Target, a DUF327 domain-containing protein from Clostridia (possibly a single domain of it): MRVSLSPEFGLPKDLLIHKEQSGQKFSEQLNVAEKTHLKYQMDLEFNAINEIGQRLCKKMLLKDLKEYRQRIAEFLKICISQGFSFKENYFQTRYGRSKVLSMIKIVNQKLIDLAQELLLENRDSLKVMALVDEISGLLLDIYA

Starting binder, a nanobody (VHH): EVQLVESGGGLVQAGGSLRLSCVASGIDFENSVLAWYRQPPGNERDWVATIARTVTKYADSVKGRFTVSRDNAKNTLYLQMNSLEPEDTATYYCWDDWNDIWGQGTLVTVSS

The two are predicted to dock like this:
């Protein structure tokens, strides 16, 4: 019951301002600030990943794919280890953890499909773009 | 605990054949980009071949003579080397691009 700390009629002021109630709201504010900061950092990293993805689509170089994959791996490690914020209850259930792990497996499969495409002499830029877009959507679904 | 272990190196006469193995542990073998490199005595490592899924790309110097294959059930990468030349003498390394891991290497010596 996170009933609003706004005063309800008829409740004694001493009871409403009890240290316990204030401490609970203060503790929730600290948790909100920590979650907001993490979300901001994850948004920045997601944008950086997408910028590398656009470079990969244009240049189609294996070295850019390696950077792309490394950034994605670090991003996903944080998502798993933090039980990522706005999906916290999701990560706490067996179903939610299994679904996120399945999406991560699909991301890894698409990354290797990118590597395979970049090894071909007749590399298809449309396939590269589609794979990059699919990866971006999966990452967004995992952390947003 | 990620590890790559090469084996199968040795002495072989020119024109001969040799098969190298690289056993991987602690990686998602099927979904890794794997490669063979070689280091001739006194020189830097040279790229030999890279495999991603079913596609393999070879260095020009080994095309038609070397074949990369893999056995996912055994987490093993192979390099079949045919028509060996003295210039193929080198320490051969397995490389996992996803994990930035090198094996210890296996020495191949091709005598004339």
């Amino acid at each position: 019951m996170r009933v609003s700390l706004s005063p309800e009629f008829g409740l004694p002021k001493d009871l409403l301002i009890h240290k316990e109630q204030s401490g609970q709201k203060f503790s929730e504010q600290l948790n909100v600030a920590e979650k907001t900061h993490l979300k901001y950092q994850m948004d920045l990293e997601f944008n950086a990943i997408n910028e590398i993805g656009q470079r990969l689509c244009k240049k189609m170089l294996l070295k850019d794919l390696k950077e792309y994959r490394q950034r994605i791996a670090e991003f996903l490690k944080i998502c798993i280890s933090q039980g990522f914020s706005f999906k916290e209850n999701y990560f706490q259930t067996r179903y939610g953890r299994s679904k996120v792990l399945s999406m991560i497996k699909i991301v890894n499969q698409k990354l290797i499909d990118l590597a395979q495409e970049l090894l071909l002499e007749n590399r298809d830029s449309l396939k590269v773009m589609a794979l990059v877009d699919e990866i971006s959507g999966l990452l967004l679904d995992i952390y947003a | 605990e990620v590890q790559l272990v090469e084996s199968g190196g040795g002495l072989v006469q020119a024109g001969g054949s040799l098969r190298l193995s690289c056993v991987a542990s602690g990686i998602d073998f099927e979904n890794s980009v794997l490669a063979w490199y070689r280091q001739p005595p006194g020189n830097e490592r040279d790229w030999v071949a890279t495999i991603a899924r079913t596609v393999t790309k070879y260095a020009d110097s080994v095309k038609g003579r070397f074949t990369v294959s893999r056995d996912n059930a055994k987490n093993t990468l192979y390099l079949q080397m045919n028509s060996l030349e003295p210039e193929d003498t080198a320490t051969y390394y397995c490389w996992d691009d996803w994990n930035d891991i090198w094996g210890q290497g296996t020495l191949v010596t091709v005598s004339s």

The site is mainly helical and draws on two stretches of the target. One, from Q109 to L120, presents hydrophobic I112, A115 and L119 beside polar D113 and Q116, and it meets mostly the binder's CDR2. The other offers L65 and the positively charged K66 and R69 to CDR3. Residues are numbered sequentially along each chain, with no antibody scheme applied.

All structures and binding effects described here are computed, and none is measured. Each mutant is built on and compared with the best design so far, called the parent.

## Mutant 1: R53M, V55Y, W95E, W98Y

Binder R53 forms a salt bridge with target D113 and a hydrogen bond to the Q109 backbone, while binder V55 rests on Q116, L119 and L120. In CDR3, W95 grazes target K66, and W98 lies against L65, R69 and I112. What happens when all four change?

Result: The mutant is a far poorer predicted binder, and the parent stays. The calculation cannot place it reliably on the target. Methionine cannot keep the salt bridge and tyrosine covers less surface than tryptophan, but no single mutation can be blamed.

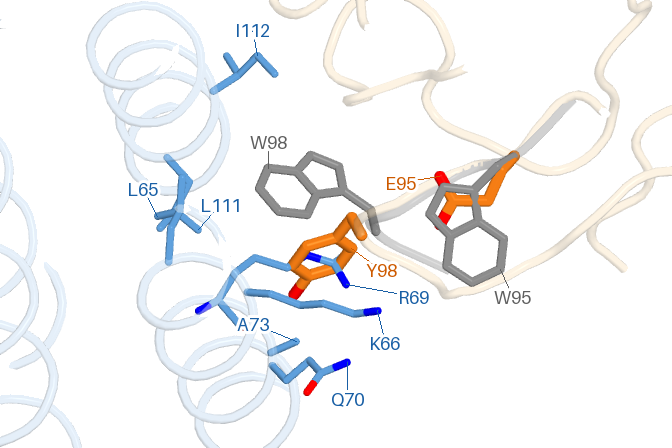
W98Y and W95E are laid onto the parent's pose near target L65, K66, R69 and I112, with old side chains gray, new ones orange and target residues blue. In every panel, a dashed line is a polar contact in that particular model; only those that persist from model to model count as bonds in the text.

## Mutant 2: D100Y

D100, in the binder's CDR3, makes a salt bridge with target K66. How does an uncharged aromatic ring compare?

Result: D100Y is predicted to diminish binding and is dropped. The tyrosine lies against target S6, P7 and F9, and the salt bridge is gone. These contacts near the target's N terminus apparently do not repay the lost charge pair.

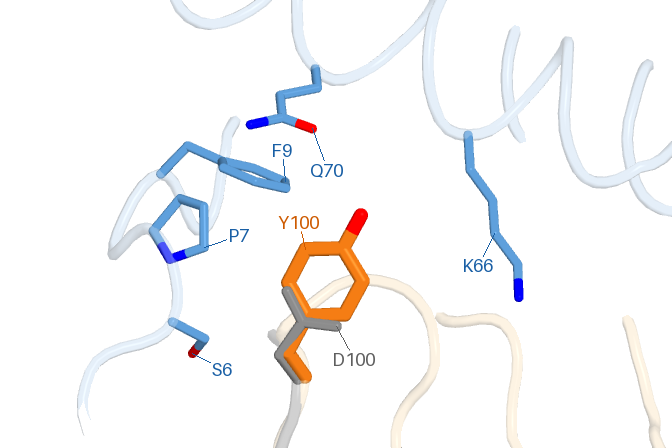
D100Y is shown with target S6, P7, F9 and K66, the parent laid onto the mutant's pose.

## Mutant 3: D97T

Binder D97, also in CDR3, both leans on target K66 and forms a salt bridge with it. What does threonine do here?

Result: The calculation favors D97T, and this mutant becomes the parent. T97 still leans on K66, without the salt bridge. Elsewhere, binder R53 loses its hydrogen bond to target Q109, and binder T54 stops hydrogen bonding to Q116, so the contacts do not explain the gain. Perhaps D100 is partner enough for K66, and a neutral side chain at 97 costs less to withdraw from water.

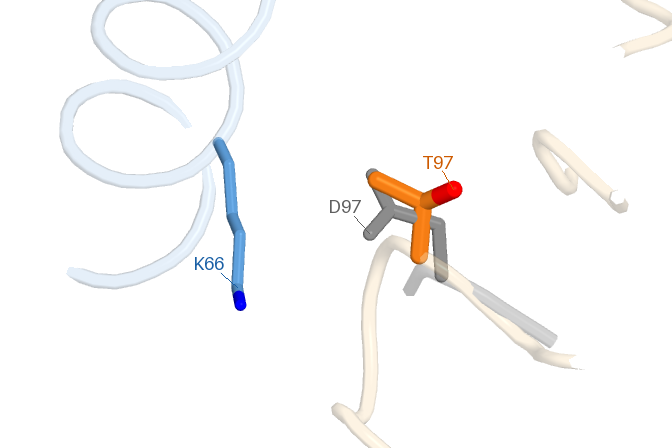
D97T is shown beside target K66.

## Mutant 4: V55P

V55, in the binder's CDR2, sits against target Q116, L119 and L120. Proline is of similar size, but its side chain closes onto the backbone. How does it fare?

Result: V55P is strongly disfavored by the calculation and is discarded. No dependable bound structure emerges. Proline restricts the backbone and removes its amide hydrogen, so it probably disturbs the loop shape that CDR2 presents to Q116.

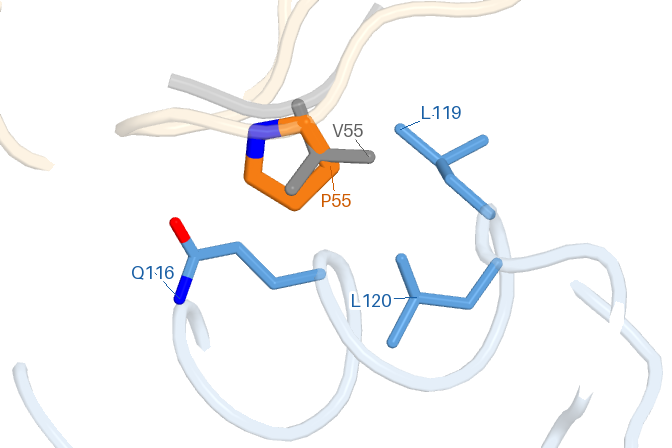
V55P is laid onto the parent's pose beside target Q116, L119 and L120.

## Mutant 5: I51Y

Binder I51 lies in CDR2 and only brushes target L119. What is the effect of a larger, aromatic side chain?

Result: Predicted binding is about the same, so the parent stays. Y51 is just as marginal a partner for L119. Binder T54 regains hydrogen bonding to target Q116, which shows that added hydrogen bonds in a model need not bring a net gain.

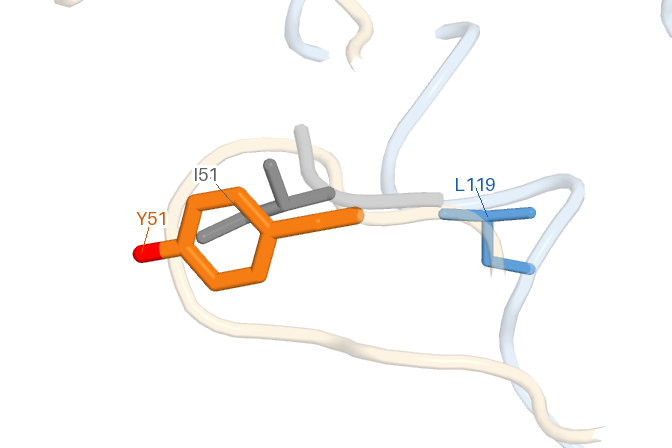
I51Y is shown with target L119.

## Mutant 6: T50W, A52S, T54L, T97Y

In the binder's CDR2, T50 contacts target L119, A52 fits against A115 and Q116, and T54 skims Q116. In CDR3, T97 rests on target K66. What follows from enlarging all four?

Result: The set is predicted to diminish binding sharply and is not carried forward. The mutant's placement is too uncertain for contacts to be read. Crowding is a plausible cause, since three of the replacements add considerable bulk, but their effects cannot be separated.

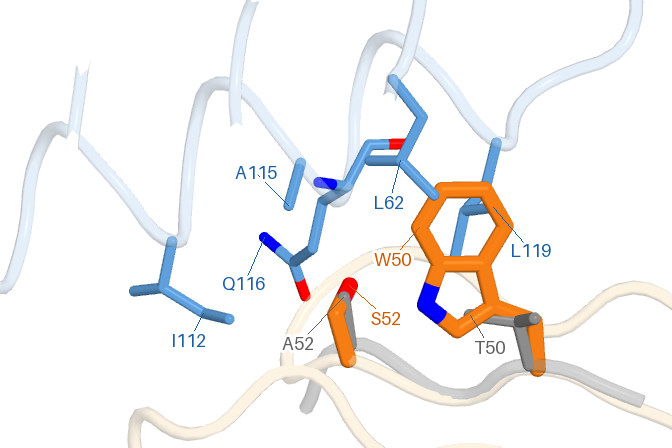
T50W and A52S are laid onto the parent's pose near target A115, Q116 and L119.

## Mutant 7: N99Y

N99, in the binder's CDR3, has no lasting contact with the target in the parent. Does tyrosine here make a difference?

Result: N99Y gives a poorer predicted binder, and asparagine stays. The tyrosine finds no consistent partner either, so the contacts offer no explanation. Asparagine suits tight turns, and it may help shape the loop that carries W98 and D100.

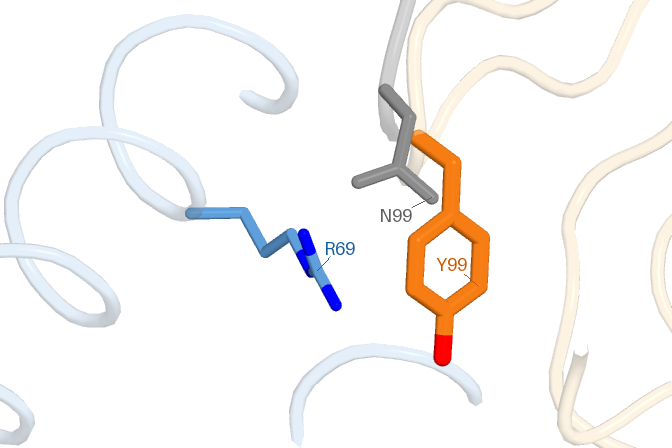
N99Y is shown with target R69.

## Mutant 8: V55T

Binder V55 touches target Q116, L119 and L120. Threonine has nearly the same shape, with a hydroxyl in place of one methyl group. How do the two compare?

Result: The calculation has no clear preference, and the parent keeps valine. T55 holds the same neighbors and adds a hydrogen bond to Q116. That bond may only offset the cost of placing a polar group beside two leucines.

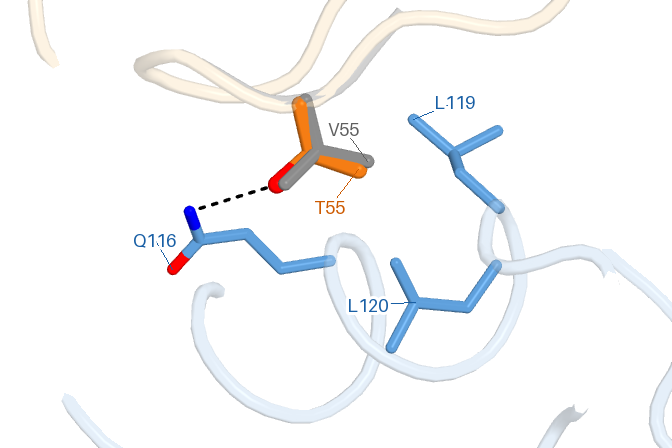
V55T is shown with target Q116, L119 and L120, the parent laid onto the mutant's pose.

## Mutant 9: V33A

V33, in the binder's CDR1, makes only light contact with target I112 and A115. What happens if it shrinks to alanine?

Result: Predicted binding is greatly diminished, and V33A is set aside. A33 remains in light contact with the same residues, while binder R53 regains its hydrogen bond to target Q109 and binder W98 gains contact with I112. None of this accounts for the loss. The smaller side chain may leave a gap over the hydrophobic patch or give the nearby loops less support.

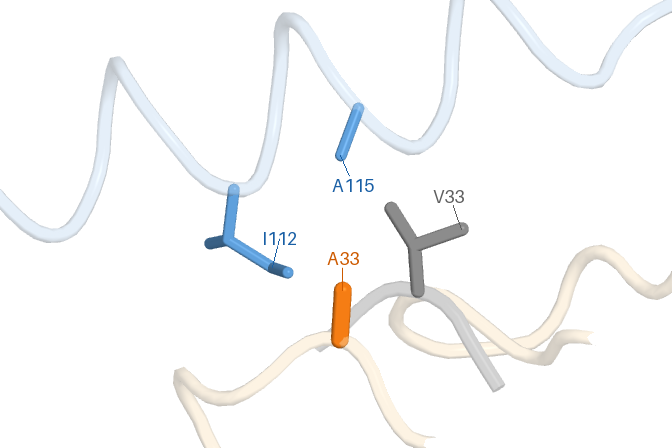
V33A is shown with target I112 and A115.

## Mutant 10: V33L

The parent still has V33 just within reach of target I112 and A115. What if it grows by one carbon, to leucine?

Result: V33L is predicted to boost binding and joins D97T in the parent. L33 settles against I112 and A115. Binder N31 gains contact with target Q109, R53 hydrogen bonds to the Q109 backbone, and the binder's T54 backbone bonds to target Q116. The order of leucine over valine over alanine suggests a hydrophobic space that the longer side chain fills better.

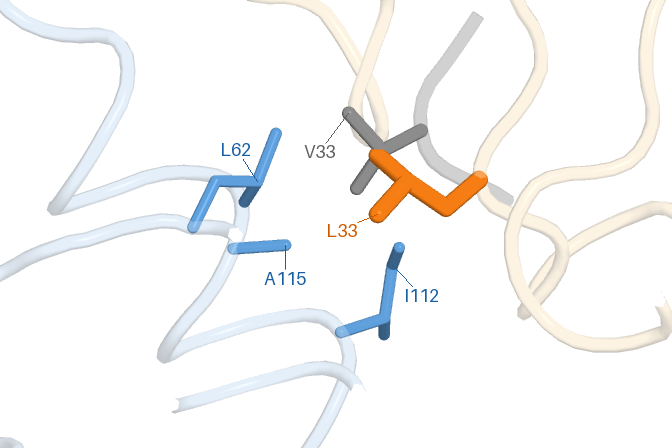
V33L is shown with target L62, I112 and A115.

## Mutant 11: D28I

Binder D28, in CDR1, makes no persistent contact with the target. What comes of exchanging its negative charge for a hydrophobic side chain?

Result: D28I leaves predicted binding essentially unchanged, and the parent stays. I28 reaches E8 in a target loop, while binder A52 loses a contact with target I112. Touching a charged loop residue at the rim probably buries too little hydrophobic surface to matter.

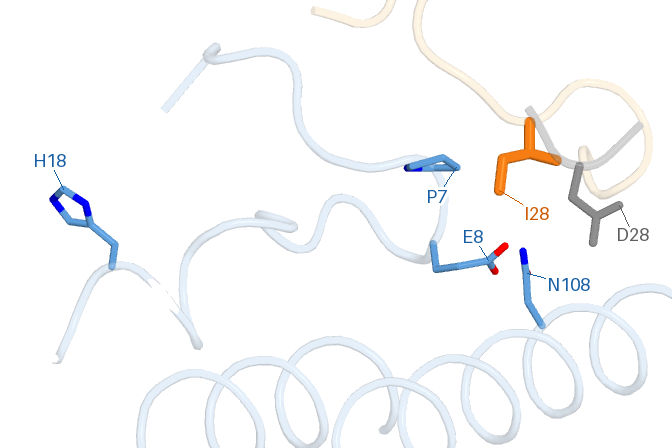
D28I is shown with target P7, E8, H18 and N108.

## Mutant 12: D28I, S32A, V55A, W95F

In the binder's CDR1, D28 has no regular partner and S32 grazes target I112. Binder V55 lies on target Q116, L119 and L120, and binder W95 brushes K66. How does D28I fare together with smaller side chains at the other three positions?

Result: This mutant is a better predicted binder, and all four mutations pass into the parent. I28 meets E8, while A32 and F95 remain marginal contacts. A55 keeps valine's neighbors and adds a backbone hydrogen bond to Q116, as does binder R53. Binder W98 now reaches target L111, and binder N99 hydrogen bonds to R69. In exchange, binder N31, T50 and A52 lose touch with target Q109, L119 and I112, respectively.

D28I alone is neutral, so the gain probably involves the other mutations or their combination. The smaller side chains may let the loops seat more closely, though none can be credited individually.

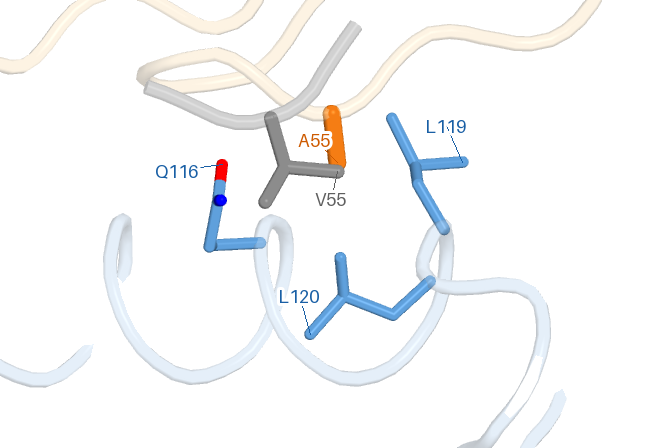
V55A is shown with target Q116, L119 and L120.

## Mutant 13: K57D

K57, in the binder's CDR2, lies along target L119. What does a shorter side chain of opposite charge do?

Result: The mutation is roughly neutral in the calculation, and lysine stays. D57 scarcely reaches L119, and binder D100 loses a hydrogen bond to target Q70. Neither the charge at 57 nor its contact with L119 seems to contribute much.

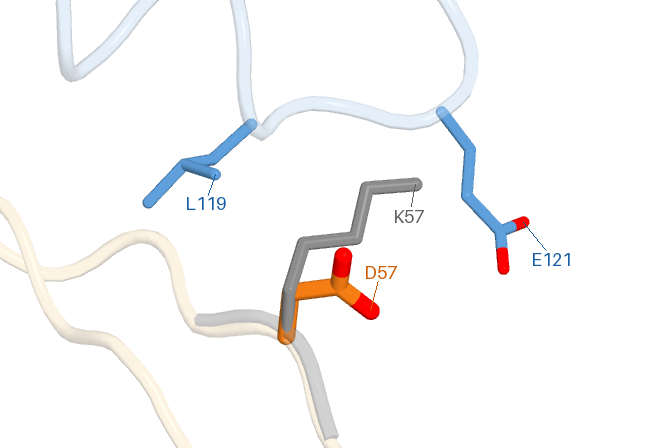
K57D is shown with target L119 and E121.

## Mutant 14: I28K

Binder I28 now rests against the negatively charged E8 of the target. How does lysine fare there?

Result: Mutant and parent are about equal in predicted binding, so isoleucine is retained. K28 only skims target P7 and E8 and forms no salt bridge. With acidic, hydrophobic and basic residues all giving similar outcomes, this position is probably largely exposed to water.

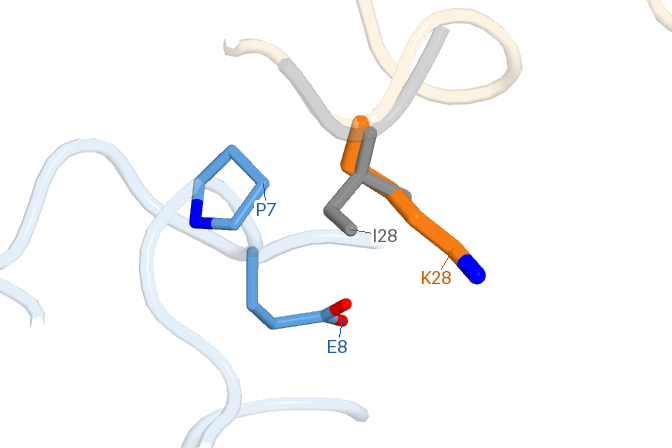
I28K is shown with target P7 and E8.

## Mutant 15: A52V

Binder A52, in CDR2, sits against the target helix at A115 and Q116. What do two more methyl groups do?

Result: A52V is disfavored by the calculation, and alanine stays. V52 extends to target L119, and binder T50 and R53 gain contact with L119 and Q116, respectively. However, binder L33 loses target I112, binder N31 loses N108, and R53 trades its hydrogen bond to the Q109 backbone for one to the side chain. The branched valine seems to act as a wedge, shifting CDR1 away from the helix.

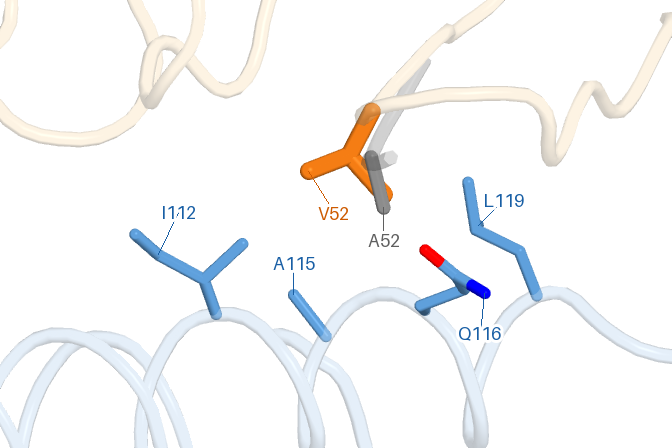
A52V is shown with target I112, A115, Q116 and L119.

## The final design

The best design overall is mutant 12, which carries D28I, S32A, V33L, V55A, W95F and D97T. It is a far better predicted binder than the starting nanobody, and its interface is modelled with confidence.

Final sequence: EVQLVESGGGLVQAGGSLRLSCVASGIIFENALLAWYRQPPGNERDWVATIARTATKYADSVKGRFTVSRDNAKNTLYLQMNSLEPEDTATYYCFDTWNDIWGQGTLVTVSS

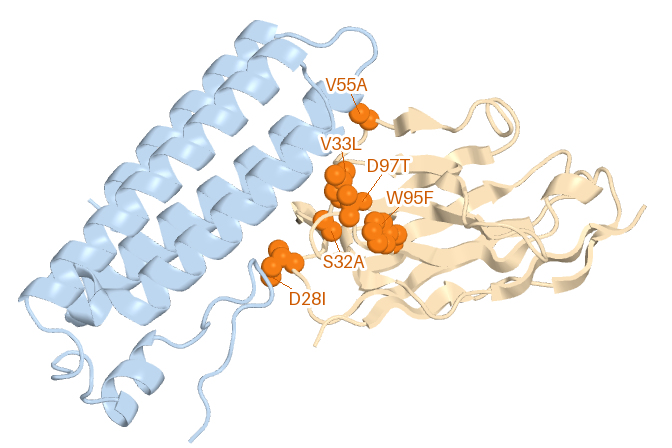
The whole final complex is shown with the target pale blue, the binder pale orange and the side chains that differ from the start as orange spheres.

## What the target wants

The predictions favor hydrophobic cover for the target patch around I112 and A115. Leucine is the best residue tried at binder position 33, where it also reaches target L62. Binder W98 spans both stretches of the site, from L65 and R69 to L111, I112 and A115, although it is never mutated alone.

Around target Q116, they favor a compact CDR2 whose backbone can hydrogen bond at positions 53 to 55. Alanine suits position 52, and position 55 accepts valine, threonine or, alongside other mutations, alanine. The favored design also pairs binder R53 with target D113 and binder D100 with target K66, while neutral threonine is preferred to aspartate at 97 and asparagine to tyrosine at 99. Binder positions 28, 51 and 57 tolerate the replacements tried.

The predictions argue against shrinking binder residue 33, adding bulk at 52, placing proline at 55, or putting tyrosine at 99 or 100.